Designing a minibinder against a DinB superfamily protein

The target is a DinB superfamily protein from Bacteroidota.

Target sequence: MFVSILKKLYLRDLAKLRTEIELYKNEENLWHTEGDIANAAGNLCLHLVGNLNTYIGNVLGNTGYVRNRPLEFSSRNIPRADLLKSIDETIEMIATTLDQLSDEILSNEYPQIVMEQTVTTGYFLTHLSSHLMYHLGQINYHRRLLDKV

Starting binder: QVNFSLAQFEALAAILEARADALARGESPSGDEAADYRRLDRALLWVMERLNHKMKAMEASGSASEAEKRRAKRIWQRLQEIENRVEMRAEFQ

Here is the predicted structure of the unmutated complex.
């Protein structure tokens, strides 16, 4: 396991997230829900930004990021430009933070109890990469199904 | 009146922490551990949203003491620590 491999995956998938947010033909649809959809794409974007800036930026990179998780899900009508800016800042945070880590840290205990257990940093970074892709998939389908005229 | 006092928020935090601790021990009230974590996460978000609203009102009013502001911040931190434990067990919804 190498930090450089994780970095490539994070940056690839964050670039895809940025593209998905740009591709909405109607910006208002970023905040639309219907049927059994619990969270609109705008909220999932805010959630991914808060999640990564918390567990990678603050915990591993000492950025001092202060999360407000309720606002990730209750916010509405944040301008697309602000979402794109937050994604770009997250891309920069990921690159900077992961470039400072040695591969040895991946076998070390992650500094917090997450998922009610002690995990390695490598395991948790892999989990967060999967979590990013999971919500990216939800955003892709949200766009394809709900961003229609 | 529906607004919670800081003491009531402390009591809610203690209840939610006890629920998280019970789930961590395998004590699932419904027998469906994943569903119980999702319900706990929803309750955490609800309480934190109301506390966030109260904290903003305290900042805007100018009448809250510094001790009250520190107390509110400690409750927020306690709830955030519970959320850090729980979020990933409740996720993928």
């Amino acid at each position: 396991m190498f930090v450089s491999i994780l970095k490539k995956l994070y940056l690839r998938d964050l670039a895809k997230l940025r593209t998905e947010i740009e591709l909405y033909k109607n910006e208002e649809n970023l905040w639309h829900t219907e049927g059994d959809i619990a969270n609109a794409a705008g909220n999932l974007c805010l959630h991914l930004v808060g999640n990564l800036n918390t567990y990678i930026g603050n915990v591993l990179g000492n950025t001092g990021y202060v999360r407000n998780r309720p606002l990730e899900f209750s916010s509405r009508n944040i301008p697309r430009a602000d979402l794109l800016k937050s994604i770009d800042e997250t891309i920069e945070m990921i690159a900077t933070t992961l470039d400072q880590l040695s591969d040895e840290i991946l076998s070390n205990e992650y500094p917090q109890i997450v998922m009610e257990q002690t995990v390695t940093t490598g395991y948790f970074l892999t989990h967060l990469s999967s979590h990013l892709m999971y919500h990216l998939g939800q955003i892709n389908y949200h766009r394809r199904l709900l961003d229609k005229v | 009146q529906v607004n919670f006092s800081l003491a009531q928020f402390e009591a809610l935090a203690a209840i939610l922490e006890a629920r998280a601790d019970a789930l961590a021990r395998g004590e699932s009230p419904s027998g469906d551990e994943a569903a119980d974590y999702r319900r706990l996460d929803r309750a955490l978000l609800w309480v934190m949203e109301r506390l966030n609203h109260k904290m903003k009102a305290m900042e805007a009013s100018g009448s809250a003491s510094e001790a009250e502001k520190r107390r509110a911040k400690r409750i927020w931190q306690r709830l955030q620590e519970i959320e850090n434990r729980v979020e990933m067990r409740a996720e993928f919804q």

All structures and binding effects described here are computed predictions, not measurements.

1. The starting binder is the first reference, and this mutant adds Y37F and E87D. Binder Y37 rests against target E116, while E87 hydrogen-bonds to target N51 and Y55 and forms salt bridges with R67 and R69. What is the predicted effect on binding? Result: A large decline. The mutant cannot be placed on the target with confidence, so its contacts offer no explanation. A shorter acid may struggle to serve all four partners, but the lost tyrosine hydroxyl could also matter.

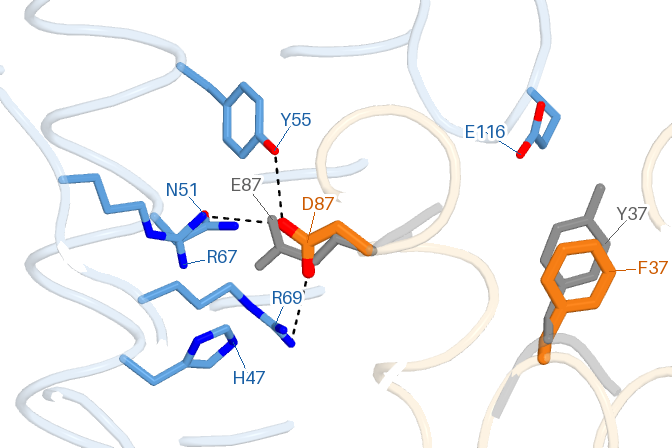
Y37F and E87D near target N51, Y55, R67, R69 and E116, with old side chains in gray, new ones in orange and target residues in blue. Each close-up shows one of several predicted models, with close polar atoms joined by dashes; the description keeps to bonds found in a majority of the models.

2. M88F changes a helix 3 methionine that lies against target Y55, M115, F124 and H127. Is this mutant predicted to bind less well than the reference? Result: No, better. F88 keeps those neighbors and also reaches target N51, L128 and H131. A broad, rigid ring probably fills this largely aromatic and hydrophobic pocket more completely. The mutant becomes the reference.

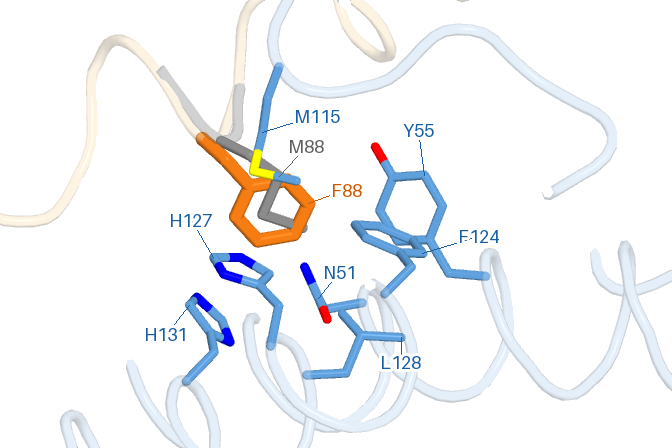
M88F among target N51, Y55, M115, F124, H127, L128 and H131.

3. A35E and N84H come together. Binder A35 has no consistent contact with the target, while N84 hydrogen-bonds to target Y55 and Q112. Does predicted binding go up, go down or stay flat? Result: Up. H84 lies against both residues and keeps the bond to Q112, and binder Q80 gains a bond to the backbone of target R67. A ring that can also hydrogen-bond plausibly suits this spot, though E35, still out of contact, may help indirectly. Both changes carry forward.

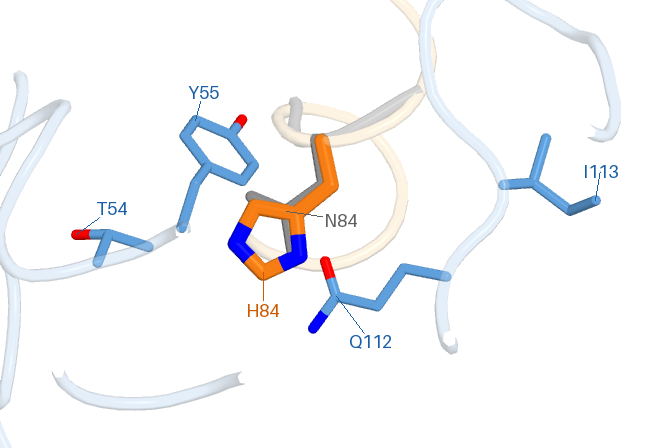
N84H beside target T54, Y55, Q112 and I113.

4. N52L replaces an asparagine that hydrogen-bonds to target N68, and F88V replaces the ring in the pocket around target Y55 and F124. What is the predicted verdict? Result: Strongly detrimental. L52 touches N68 without bonding, and V88 reaches only target M115, F124 and H127. Binder Y37, W76 and Q80 also lose contacts. An underfilled pocket is a likely cause, although the two changes cannot be separated.

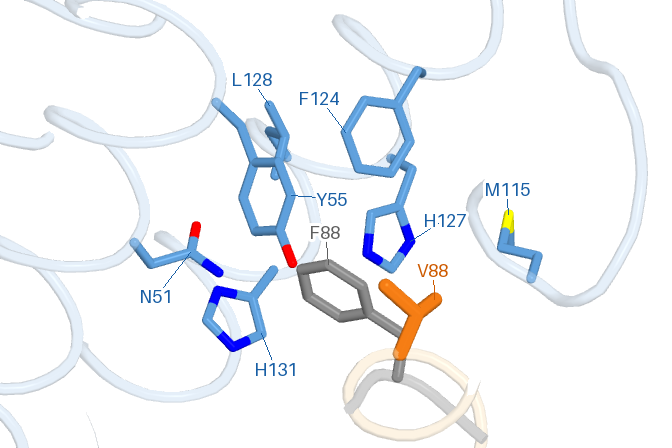
F88V among target N51, Y55, M115, F124, H127, L128 and H131.

5. E83F and H84F alter neighbors on helix 3. Binder E83 forms a salt bridge with target R69, and H84 sits against target Y55 and bonds to Q112. What happens to predicted binding? Result: A steep decline. F83 lies against target R67 and R69, and F84 against T54, Y55 and Q112, but neither side chain can form a hydrogen bond. Binder Q80 loses its backbone bond too. Nonpolar bulk seems a poor trade in this polar region.

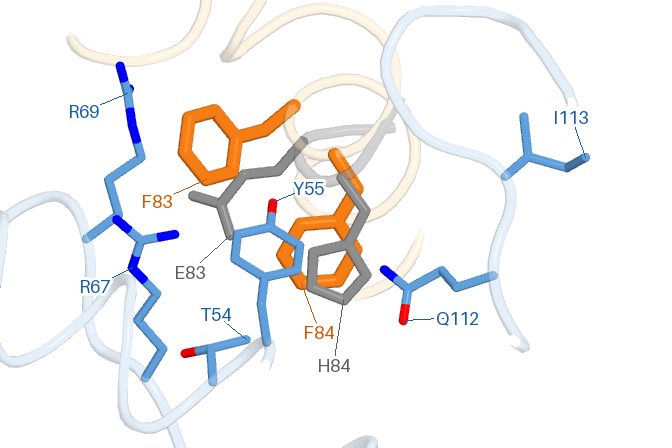
E83F and H84F near target T54, Y55, R67, R69 and Q112.

6. M48L changes a helix 2 methionine that rests on target P70. Should we expect weaker binding than the reference? Result: Yes, much weaker. L48 only grazes the proline. Binder N52 and W76 lose their contacts with target N68, and Y37 leaves target E116, although a few contacts appear elsewhere. Branched leucine may be unable to copy methionine's long, flexible fit, shifting how the helices sit.

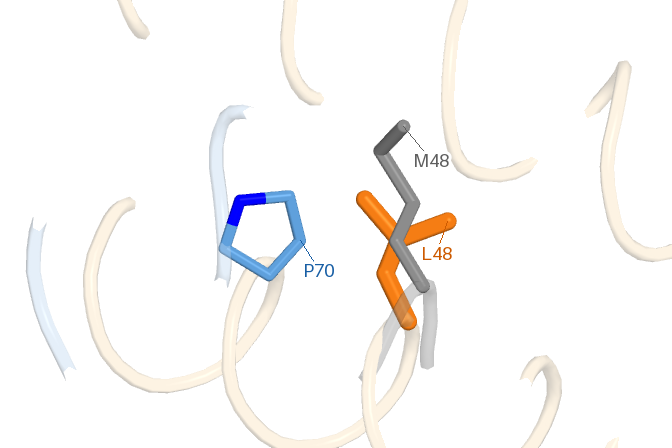
M48L next to target P70.

7. D41E lengthens an acid that pairs with target R69, and R89V shortens a side chain lying against target M115. Is predicted binding up, down or flat? Result: Far down. E41 loses the salt bridge and hardly meets R69, while V89 still touches M115. The longer acid may fit its space poorly, or valine, a weak helix former, may unsettle helix 3.

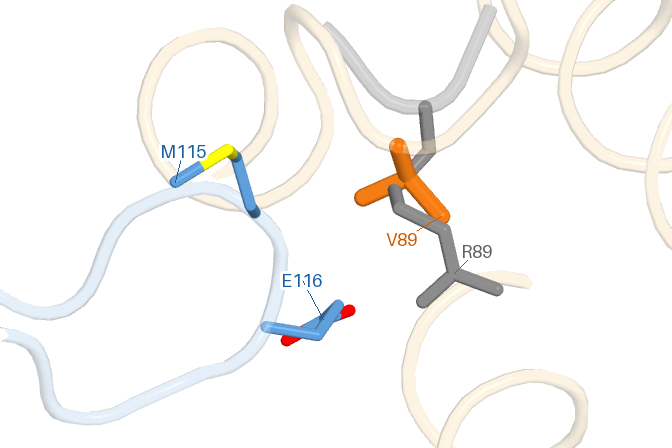
R89V near target M115 and E116.

8. E83T removes the acid facing target R69, and F88M returns methionine to the pocket lined by target Y55, F124 and L128. What verdict does the prediction give? Result: Neutral. T83 still touches R69, while M88 no longer reaches target N51 or H131, and binder E87 loses its bond to N51. Since phenylalanine beat methionine earlier, threonine may be offsetting a loss, though the contacts do not show how. Neither change is kept.

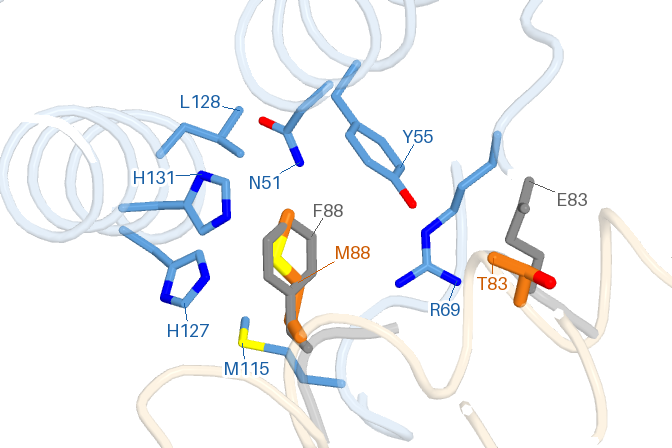
E83T and F88M with target N51, Y55, R69, M115, H127, L128 and H131.

9. E91Q removes the charge from a glutamate that hydrogen-bonds to three target histidines, H47, H131 and H135. What is the expected consequence for binding? Result: A decline. Q91 keeps the bonds to H47 and H131 but loses H135, and binder Y37 loses target E116. The side chains are nearly the same size, so the histidine cluster probably prefers a charged carboxylate, with two accepting oxygens, to an amide.

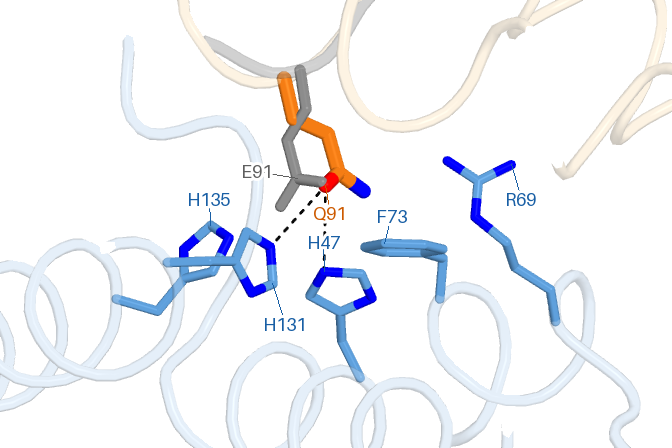
E91Q near target H47, R69, F73, H131 and H135.

10. This mutant combines N52Y and R89L. Binder N52 hydrogen-bonds to target N68, and R89 lies against target M115. Is it predicted to bind less well than the reference? Result: No, better. Y52 spreads across target N68 and L71, and L89 touches both M115 and E116. The added packing appears to outweigh the lost N68 bond and contacts dropped by binder Y37, Q80 and E91. Neither change can claim sole credit, and both enter the reference.

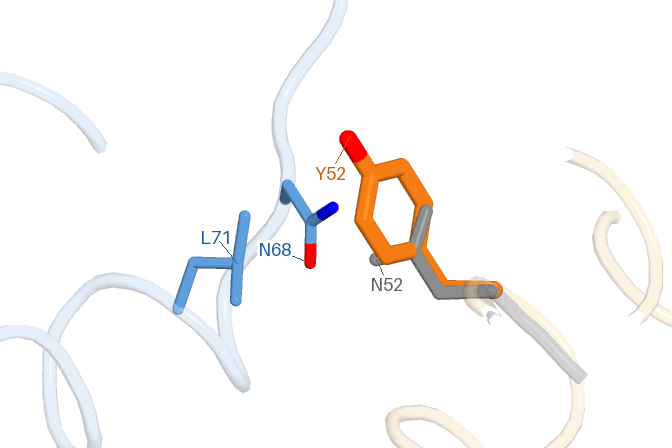
N52Y beside target N68 and L71.

11. F92Y adds a hydroxyl to a ring just past helix 3 that rests on target H127, H131 and Y134. Does modelled binding rise, fall or stay flat? Result: Flat. Y92 has the same three neighbors and gains no hydrogen bond, suggesting that the ring does the work. The reference keeps F92.

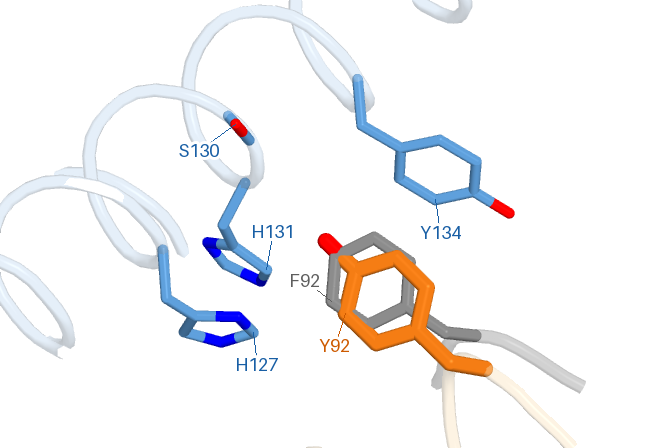
F92Y against target H127, S130, H131 and Y134.

12. D41E and E83H change two binder acids that both form salt bridges with target R69. What is the predicted verdict on this pair? Result: Strongly detrimental. E41 keeps its bridge this time, while H83 merely touches R69. Binder L45, M48 and W76 lose contacts with target F73, P70 and N68, respectively. A longer acid and a ring may crowd the arginine and disturb the packing nearby.

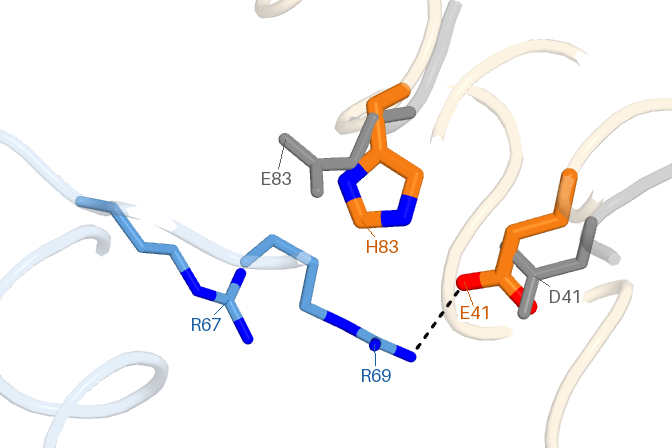
D41E and E83H near target R67 and R69.

13. L45Q replaces a leucine lying across target R69, P70 and F73, and E83S replaces the glutamate paired with R69. How does predicted binding respond? Result: It declines. Q45 retains only R69, which S83 scarcely reaches. Polar glutamine probably suits the proline and phenylalanine poorly, though the weakened contact at binder position 83 may contribute.

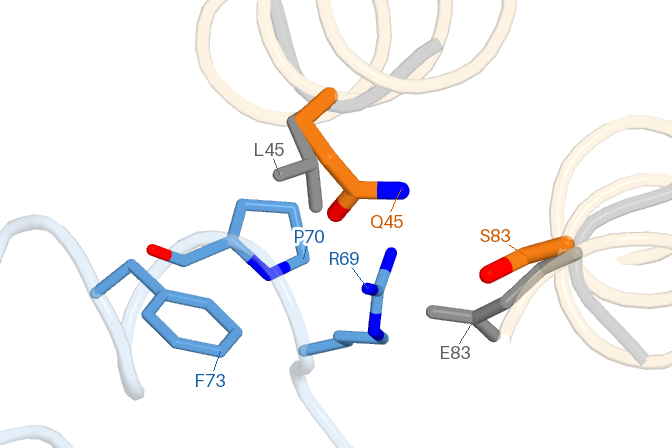
L45Q and E83S near target R69, P70 and F73.

14. L45I and Y52H both alter helix 2. Binder L45 touches target R69, P70 and F73, while Y52 covers target N68 and L71. Is this mutant expected to bind less well than the reference? Result: No, about as well. I45 touches only P70, and H52 gives up L71 but hydrogen-bonds to N68. That bond and closer packing of binder E91 against the target histidines may balance the losses. The reference is unchanged.

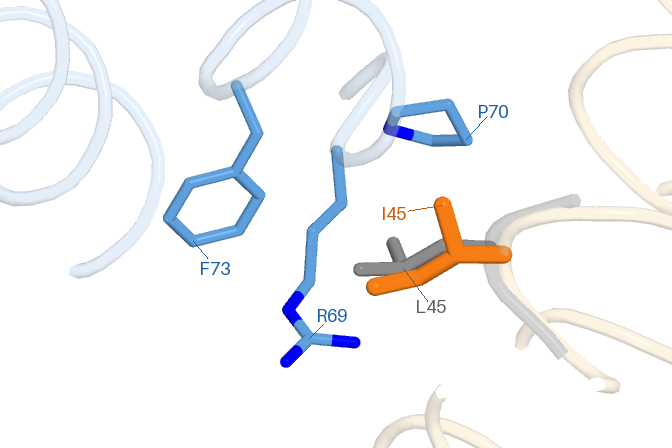
L45I beside target R69, P70 and F73.

15. This mutant carries A20H, M48L, E87D and L89T. Binder A20 just brushes target E116, M48 rests on target P70, E87 bonds to target N51, Y55, R67 and R69, and L89 touches target M115 and E116. Up, down or flat for predicted binding? Result: Sharply down. H20 gains a bond to E116 and L48 still touches P70, but D87 loses N51, T89 loses M115, and binder H84 no longer bonds to target Q112. Blame is hard to assign, though M48L was costly alone and E87D appeared in another large decline.

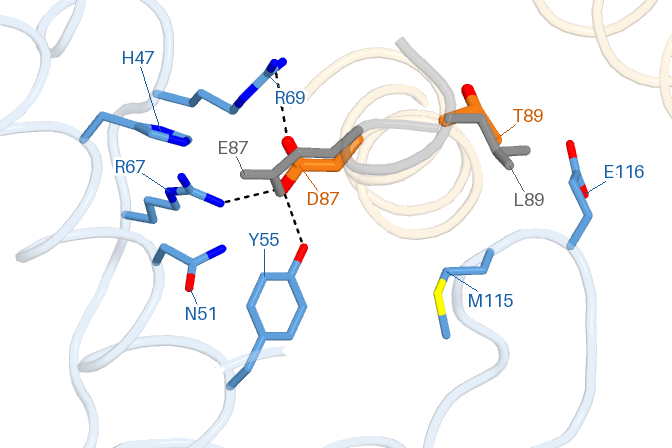
E87D and L89T near target N51, Y55, R67, R69, M115 and E116.

16. R42K, H53E and M55Q change helix 2 residues with no lasting target contact, and E83S accompanies them, removing a salt bridge to target R69. What is the predicted verdict? Result: Beneficial. S83 now hydrogen-bonds to R69, while K42, E53 and Q55 stay out of contact. Serine may suit a site already served by binder D41 and E87, but it also appeared in a weaker mutant, and the other changes could act through the binder's fold or charge. All four are kept.

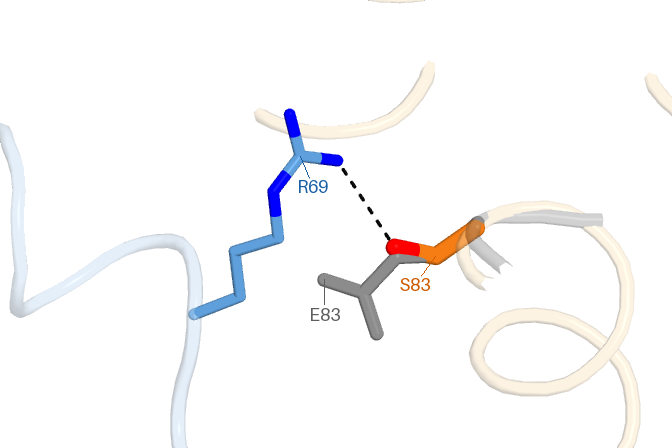
E83S next to target R69.

That mutant is the best design overall, with a confidently modelled interface and far better predicted binding than the start. It carries A35E, R42K, N52Y, H53E, M55Q, E83S, N84H, M88F and R89L.

Final binder: QVNFSLAQFEALAAILEARADALARGESPSGDEAEDYRRLDKALLWVMERLYEKQKAMEASGSASEAEKRRAKRIWQRLQEISHRVEFLAEFQ

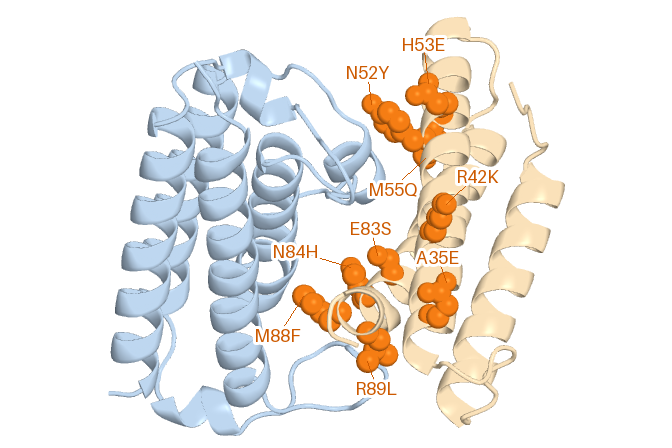
The whole final complex, with the target in pale blue, the binder in pale orange and side chains that differ from the start as orange spheres.

So what does this target want? The predictions favor a binder whose helix 3 carries most of the interface. They favor phenylalanine at binder position 88 for the pocket around target Y55, F124 and L128, glutamate at 91 for the histidine cluster, and either phenylalanine or tyrosine at 92. Binder H84 and L89, each introduced alongside another change, offer a hydrogen-bonding ring for target Q112 and a nonpolar partner for target M115. Binder R85, never varied, bonds to the backbone of target M115 and E116 and pairs with the latter's charge.

Around target R69, the predictions favor aspartate at binder position 41 and glutamate at 87, while 83 can take a small polar residue. The neighboring target stretch from N68 to F73 is covered by binder L45, M48, the untested W76 and a ring at 52.

The clearest predicted changes to avoid are M48L and E91Q, each unfavorable alone. Lengthening D41, shortening E87, making L45 polar, or placing a ring at 83, phenylalanine at 84, valine at 88 or a beta-branched residue at 89 also looks risky, though that evidence comes only from combined changes.